Client: The target is a DUF4259 domain-containing protein from a Gammaproteobacteria bacterium: MSGVGSWDPEASAIDDELLGQLMAVREQLEDSDLGLEPEVVTRLAGCMRSGAEAWQDAAAAHDDEELVTLIQVLTVAEAKLQGCEAGAQSPVIALAAELRRRHAYPDDLTAWIKAHTTNRFLPHGSLLDKL

The starting design is a 94-residue minibinder: SSFLDWLFENYSKEYVAVFSVKYGDLFREEPELRRILLRHGLDPEIFAGYDYDEEDIEEELRELGLSEEELEEARRVYEEFKARMEEIKRRYFQ

How does it sit?

Consultant: Mostly against the target's C-terminal end. Binder V21, I46, F47, Y50 and Y52 surround target L127, while binder E14 and L64 meet target L128. Binder E60 hydrogen-bonds to target S126, and binder D56 forms a salt bridge with target K114. Every structure and effect on binding here is computed, with no experiment behind it.

Client: Each candidate swaps binder residues in the best design so far, the template. What does V21Y/D56S do, in helices 2 and 6?

Consultant: Computed binding goes down sharply, and no reliable pose emerges. Tyrosine may crowd valine's place against target L127, and serine lacks the charge to pair with target K114. Either could be responsible.

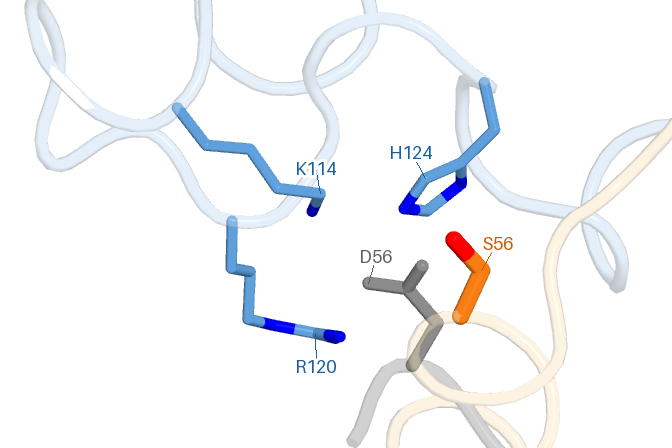
D56S near target K114, R120 and H124, with the old side chain gray, the new one orange and target residues blue. In every panel, a dashed line is a polar contact in that particular model; some don't hold up in repeat predictions, and the text doesn't count them.

Client: And G49Q/Y52T, in helix 5 and the following loop?

Consultant: It ranks about level, so the template stays. The pose shifts, and glutamine reaches target I93, K130 and the F121 backbone, but threonine gives up tyrosine's hold on target H124 and L127. Gain and loss may cancel.

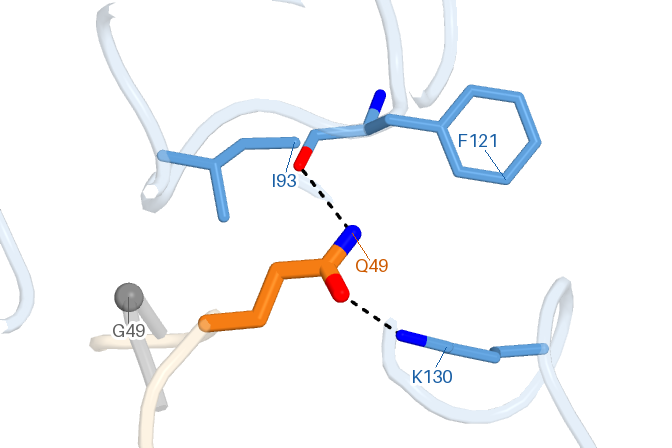
G49Q with target I93, F121 and K130, the old binder overlaid on the new pose.

Client: What about R28Y/A48L, in helices 3 and 5?

Consultant: It is predicted to bind far better and becomes the template. Neither old residue has a lasting target contact. Now tyrosine lies against target R101 and leucine against target A97, R100 and R101, plausibly using the arginines' hydrocarbon stems as a greasy surface. Binder E45 also gains a salt bridge with target R101.

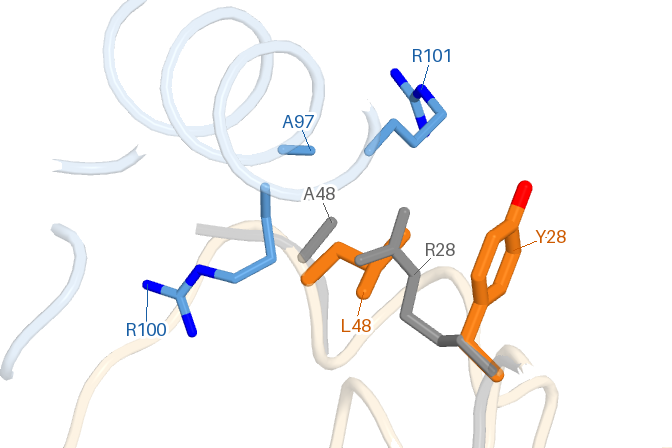
A48L and R28Y with target A97, R100 and R101, the old binder overlaid on the new pose.

Client: Suppose we take L48Y/E63D, the latter in helix 6?

Consultant: That ranks lower. Tyrosine trades leucine's packing for a hydrogen bond to the target R100 backbone, and binder E45 loses its salt bridge. Aspartate gains one with target R120, apparently too little compensation.

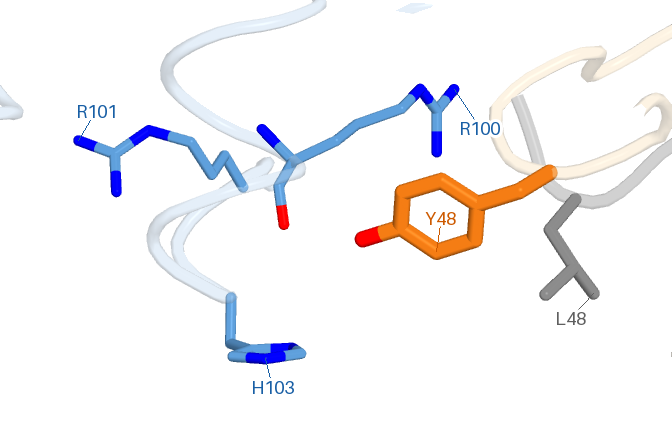
L48Y with target R100, R101 and H103, the old binder overlaid on the new pose.

Client: How does F47L/L48F fare, both in helix 5?

Consultant: The predicted effect is strongly negative. Position 47 only grazes target L127 either way. At 48, phenylalanine keeps both target arginines but misses target A97, so a flat ring may fit less well than leucine.

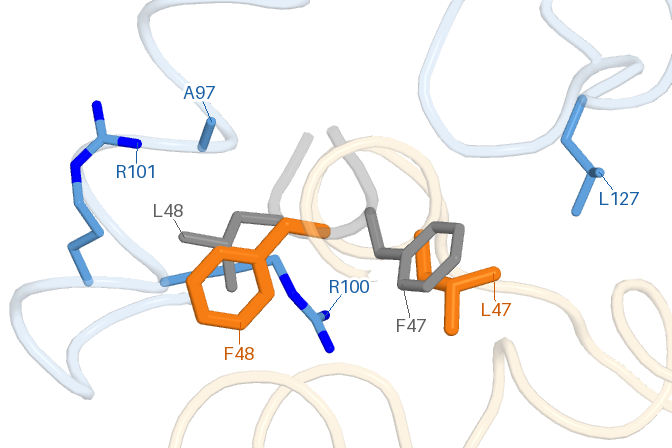
L48F and F47L with target A97, R100, R101 and L127.

Client: And D25E/G49Q, in helices 3 and 5?

Consultant: Computed binding goes up, and both swaps enter the template. Aspartate merely rests against target R100; glutamate, one carbon longer, forms a salt bridge with it and reaches target H103. Where glycine hardly touches, glutamine packs against target I93 and hydrogen-bonds to target K130. The added reach probably suits both sites.

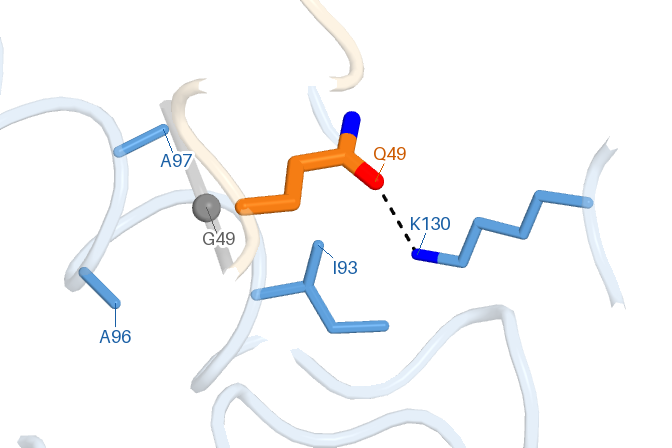
G49Q with target I93, A96, A97 and K130.

Client: What happens with E29D/Y50R, in helix 3 and the loop?

Consultant: It is far inferior by the score. Aspartate keeps the hydrogen bond to target H103 but loses the packing. Arginine adds bonds to the target backbone, yet replaces tyrosine's packing on target K130 with a nearby like charge, which may repel.

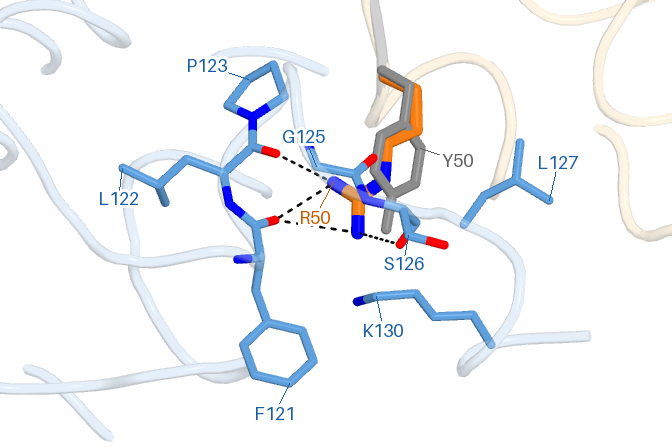
Y50R with target F121, L122, P123, G125, S126, L127 and K130.

Client: What of L48E/E60D, in helices 5 and 6?

Consultant: It ranks far lower. Glutamate holds none of leucine's contacts, and the shorter acid at 60 leaves target S126 for target R120. The pose moves, and binder E25 loses target R100. An acid near arginines seems no substitute for nonpolar packing.

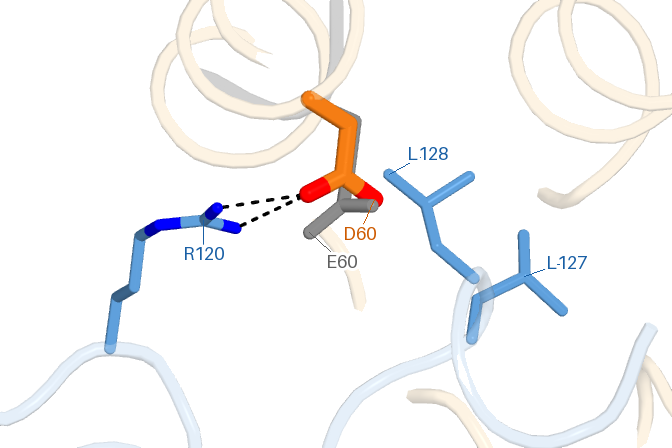
E60D with target R120, L127 and L128, the old binder overlaid on the new pose.

Client: And two glutamines, L48Q/Y50Q?

Consultant: Computed binding drops steeply. Position 48 lets go of the target, and position 50, which as tyrosine spans target P123 to K130, only brushes target R100. The pose shifts, suggesting these polar side chains cannot anchor it.

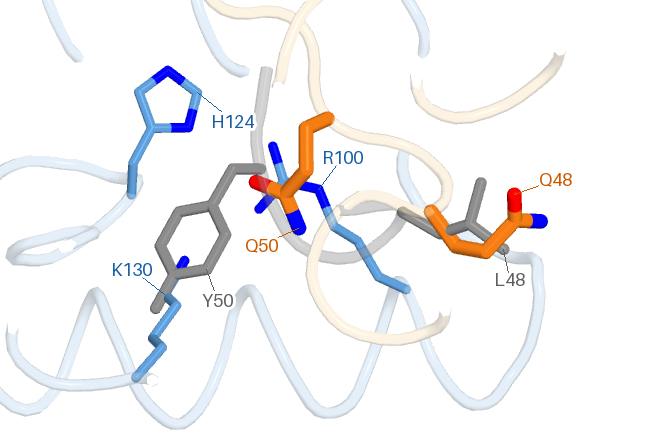
Y50Q and L48Q with target R100, H124 and K130, the old binder overlaid on the new pose.

Client: How about E29R/L64M, in helices 3 and 6?

Consultant: It is predicted to bind much worse. Methionine meets target L128 as leucine does. Arginine trades the hydrogen bond with target H103 for bonds to the target R100 and R101 backbone, while binder E25 loses its salt bridge. Positive charge may be unwelcome on this basic patch.

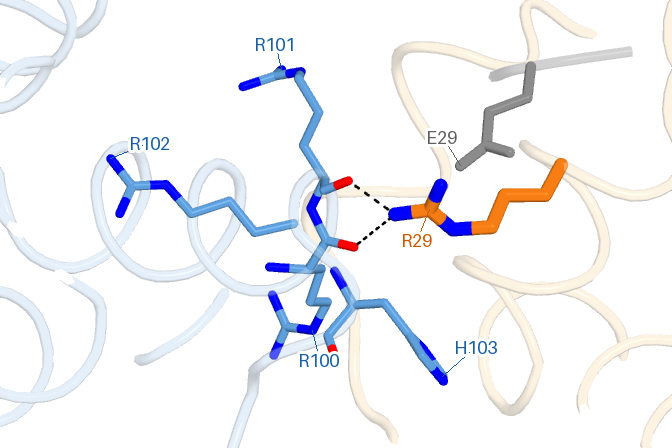
E29R with target R100, R101, R102 and H103.

Client: What does E25Q/L48I give?

Consultant: A large negative predicted effect. Neither position keeps a stable target contact. Glutamine lacks the charge to pair with target R100, and isoleucine branches closer to the backbone than leucine, which may spoil the fit against target A97.

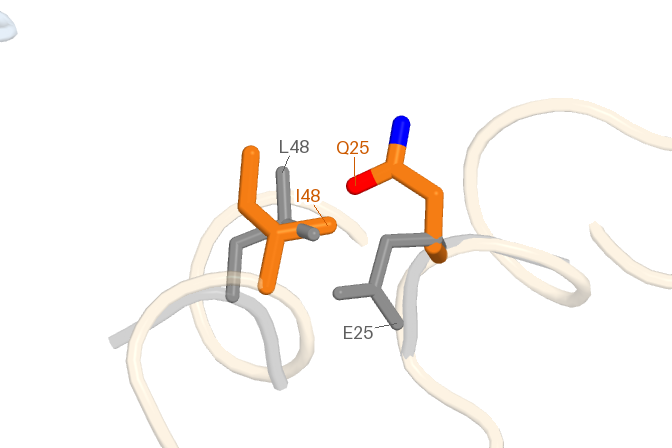
L48I and E25Q, with the old binder overlaid on the new pose and no target residue close enough to draw.

Client: And Y28E/Y50L?

Consultant: It is superior by the score and becomes the template. Leucine at 50 drops tyrosine's contacts with target S126 but keeps the packing on target P123, G125, L127 and K130, so a compact nonpolar group seems sufficient. Glutamate at 28 loses the contact with target R101, though its charge may suit the basic neighborhood. The contacts don't clearly explain the gain.

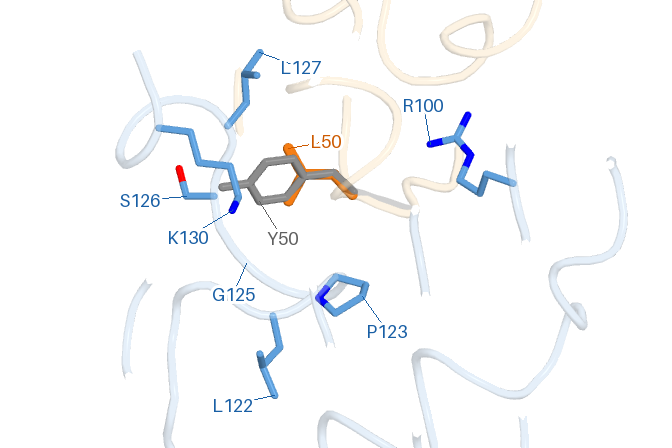
Y50L with target R100, L122, P123, G125, S126, L127 and K130.

Client: What about A17L/E60Q, in helices 2 and 6?

Consultant: It ranks much lower, without a trustworthy pose. Alanine only skims target L127 and L131, but there may be no room for leucine. Glutamine removes the charge from the group bonding to target S126, which could also matter.

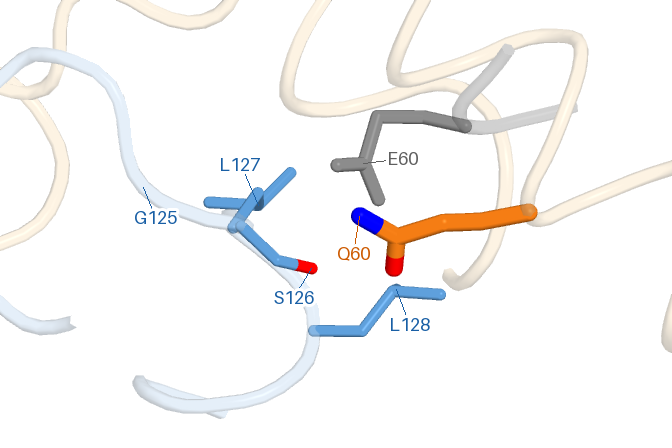
E60Q with target G125, S126, L127 and L128, the variant overlaid on the template's pose.

Client: And Q49A/E60N?

Consultant: Computed binding goes far down. Alanine cannot make glutamine's hydrogen bond to target K130 and scarcely reaches target I93. Asparagine leaves target S126 for the target L127 backbone. Both side chains may simply be too short.

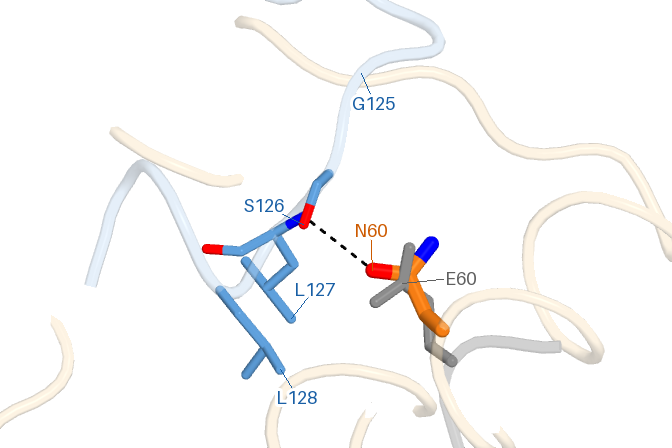
E60N with target G125, S126, L127 and L128.

Client: How does L50Y/D51Y do, in the loop?

Consultant: It is predicted to bind far worse, and its placement is uncertain. Earlier templates accommodate tyrosine at 50, so suspicion falls on 51. There, aspartate packs against target Y105 and hydrogen-bonds to target T110, a spot where a bulky ring may not fit.

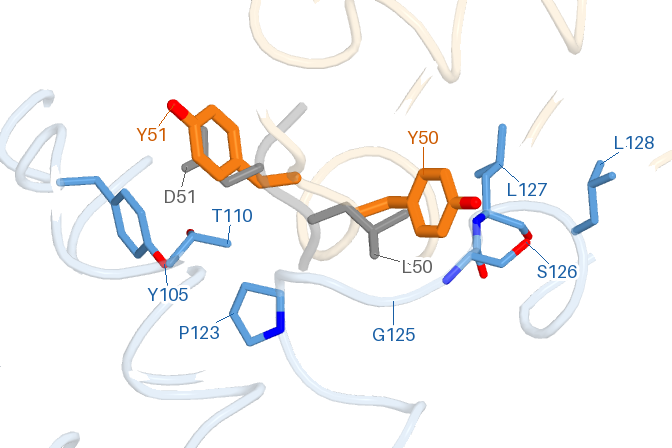
L50Y and D51Y with target Y105, T110, P123, G125, S126, L127 and L128, the variant overlaid on the template's pose.

Client: What of K22A/E60G, in the loop after helix 2 and in helix 6?

Consultant: By the score it is greatly inferior, with no dependable pose. Lysine hardly touches target R100, so glycine is the likelier cause: it removes the side chain bonding to target S126 and tends to loosen helices.

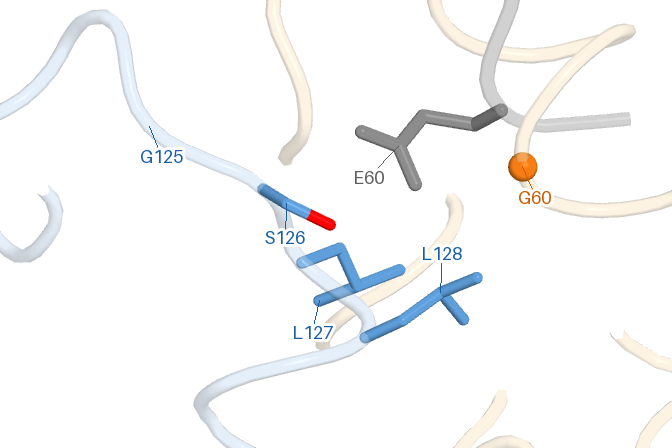
E60G with target G125, S126, L127 and L128, the variant overlaid on the template's pose.

Client: And two methionines, Q49M/Y52M?

Consultant: The predicted effect is heavily negative, and the pose is unresolved. Methionine is a poor replacement for glutamine's hydrogen bond to target K130, or for tyrosine's to the target G125 and L127 backbone. Those polar links may help position the binder.

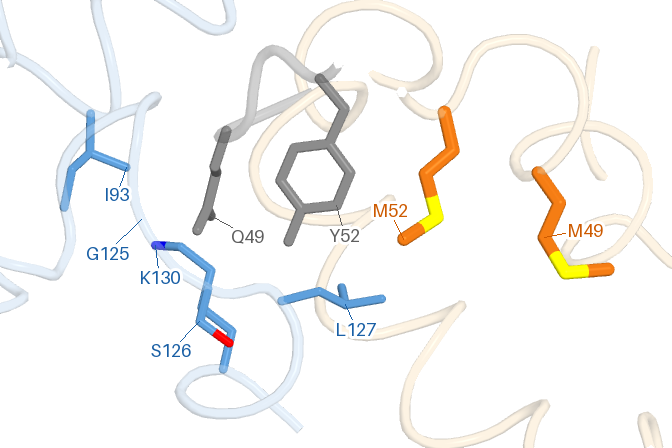
Y52M and Q49M with target I93, G125, S126, L127 and K130, the variant overlaid on the template's pose.

Client: What does Q49W/D51M do?

Consultant: It ranks far lower, again without a credible pose. Tryptophan may be too large for glutamine's place by target I93 and K130, and methionine lacks the carboxylate suited to bonding with target T110.

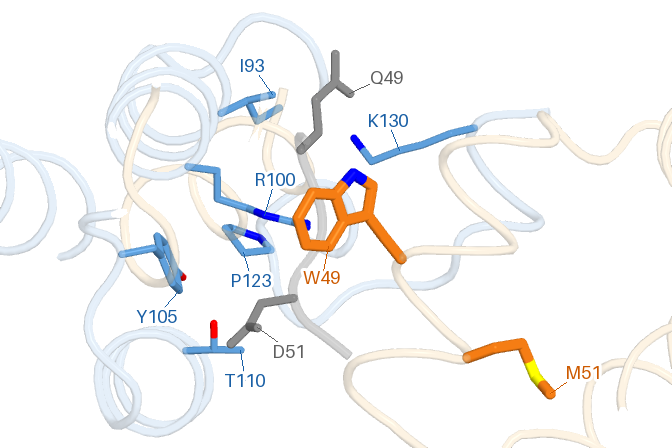
D51M and Q49W with target I93, R100, Y105, T110, P123 and K130, the variant overlaid on the template's pose.

Client: Which design comes out best overall?

Consultant: The one carrying D25E/R28E/A48L/G49Q/Y50L relative to the start. It is predicted to bind far better than the starting design, with a confidently modelled interface: SSFLDWLFENYSKEYVAVFSVKYGELFEEEPELRRILLRHGLDPEIFLQLDYDEEDIEEELRELGLSEEELEEARRVYEEFKARMEEIKRRYFQ

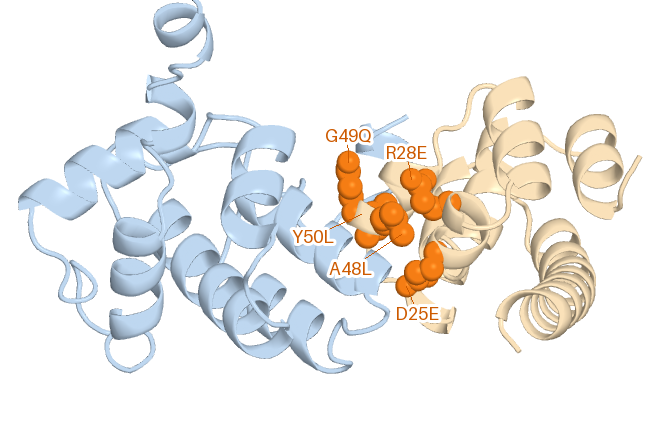
The whole final complex, target pale blue and binder pale orange, with side chains that differ from the start as orange spheres.

Client: So what does this target want from a binder?

Consultant: The predictions favor binder residues 48 to 52 as the core, though swaps come in pairs, so each preference is an inference. They favor leucine at 48 against target A97 and R101, glutamine at 49 for target I93 and K130, and leucine at 50 against target P123 and L127. Aspartate at 51 and tyrosine at 52 supply hydrogen bonds to target T110 and the target backbone.

Around that core, they favor glutamates: at 25 for target R100, at 29 for target H103 and at 60 for target S126. Nonpolar binder V18, V21, F47 and L64 stay against target L127 and L128.

They disfavor rings, polar groups or isoleucine at 48, arginine or glutamine at 50, and arginine at 29. They also weigh against extra bulk at 17, 21 or 51, and against shortening or neutralizing the glutamate at 60.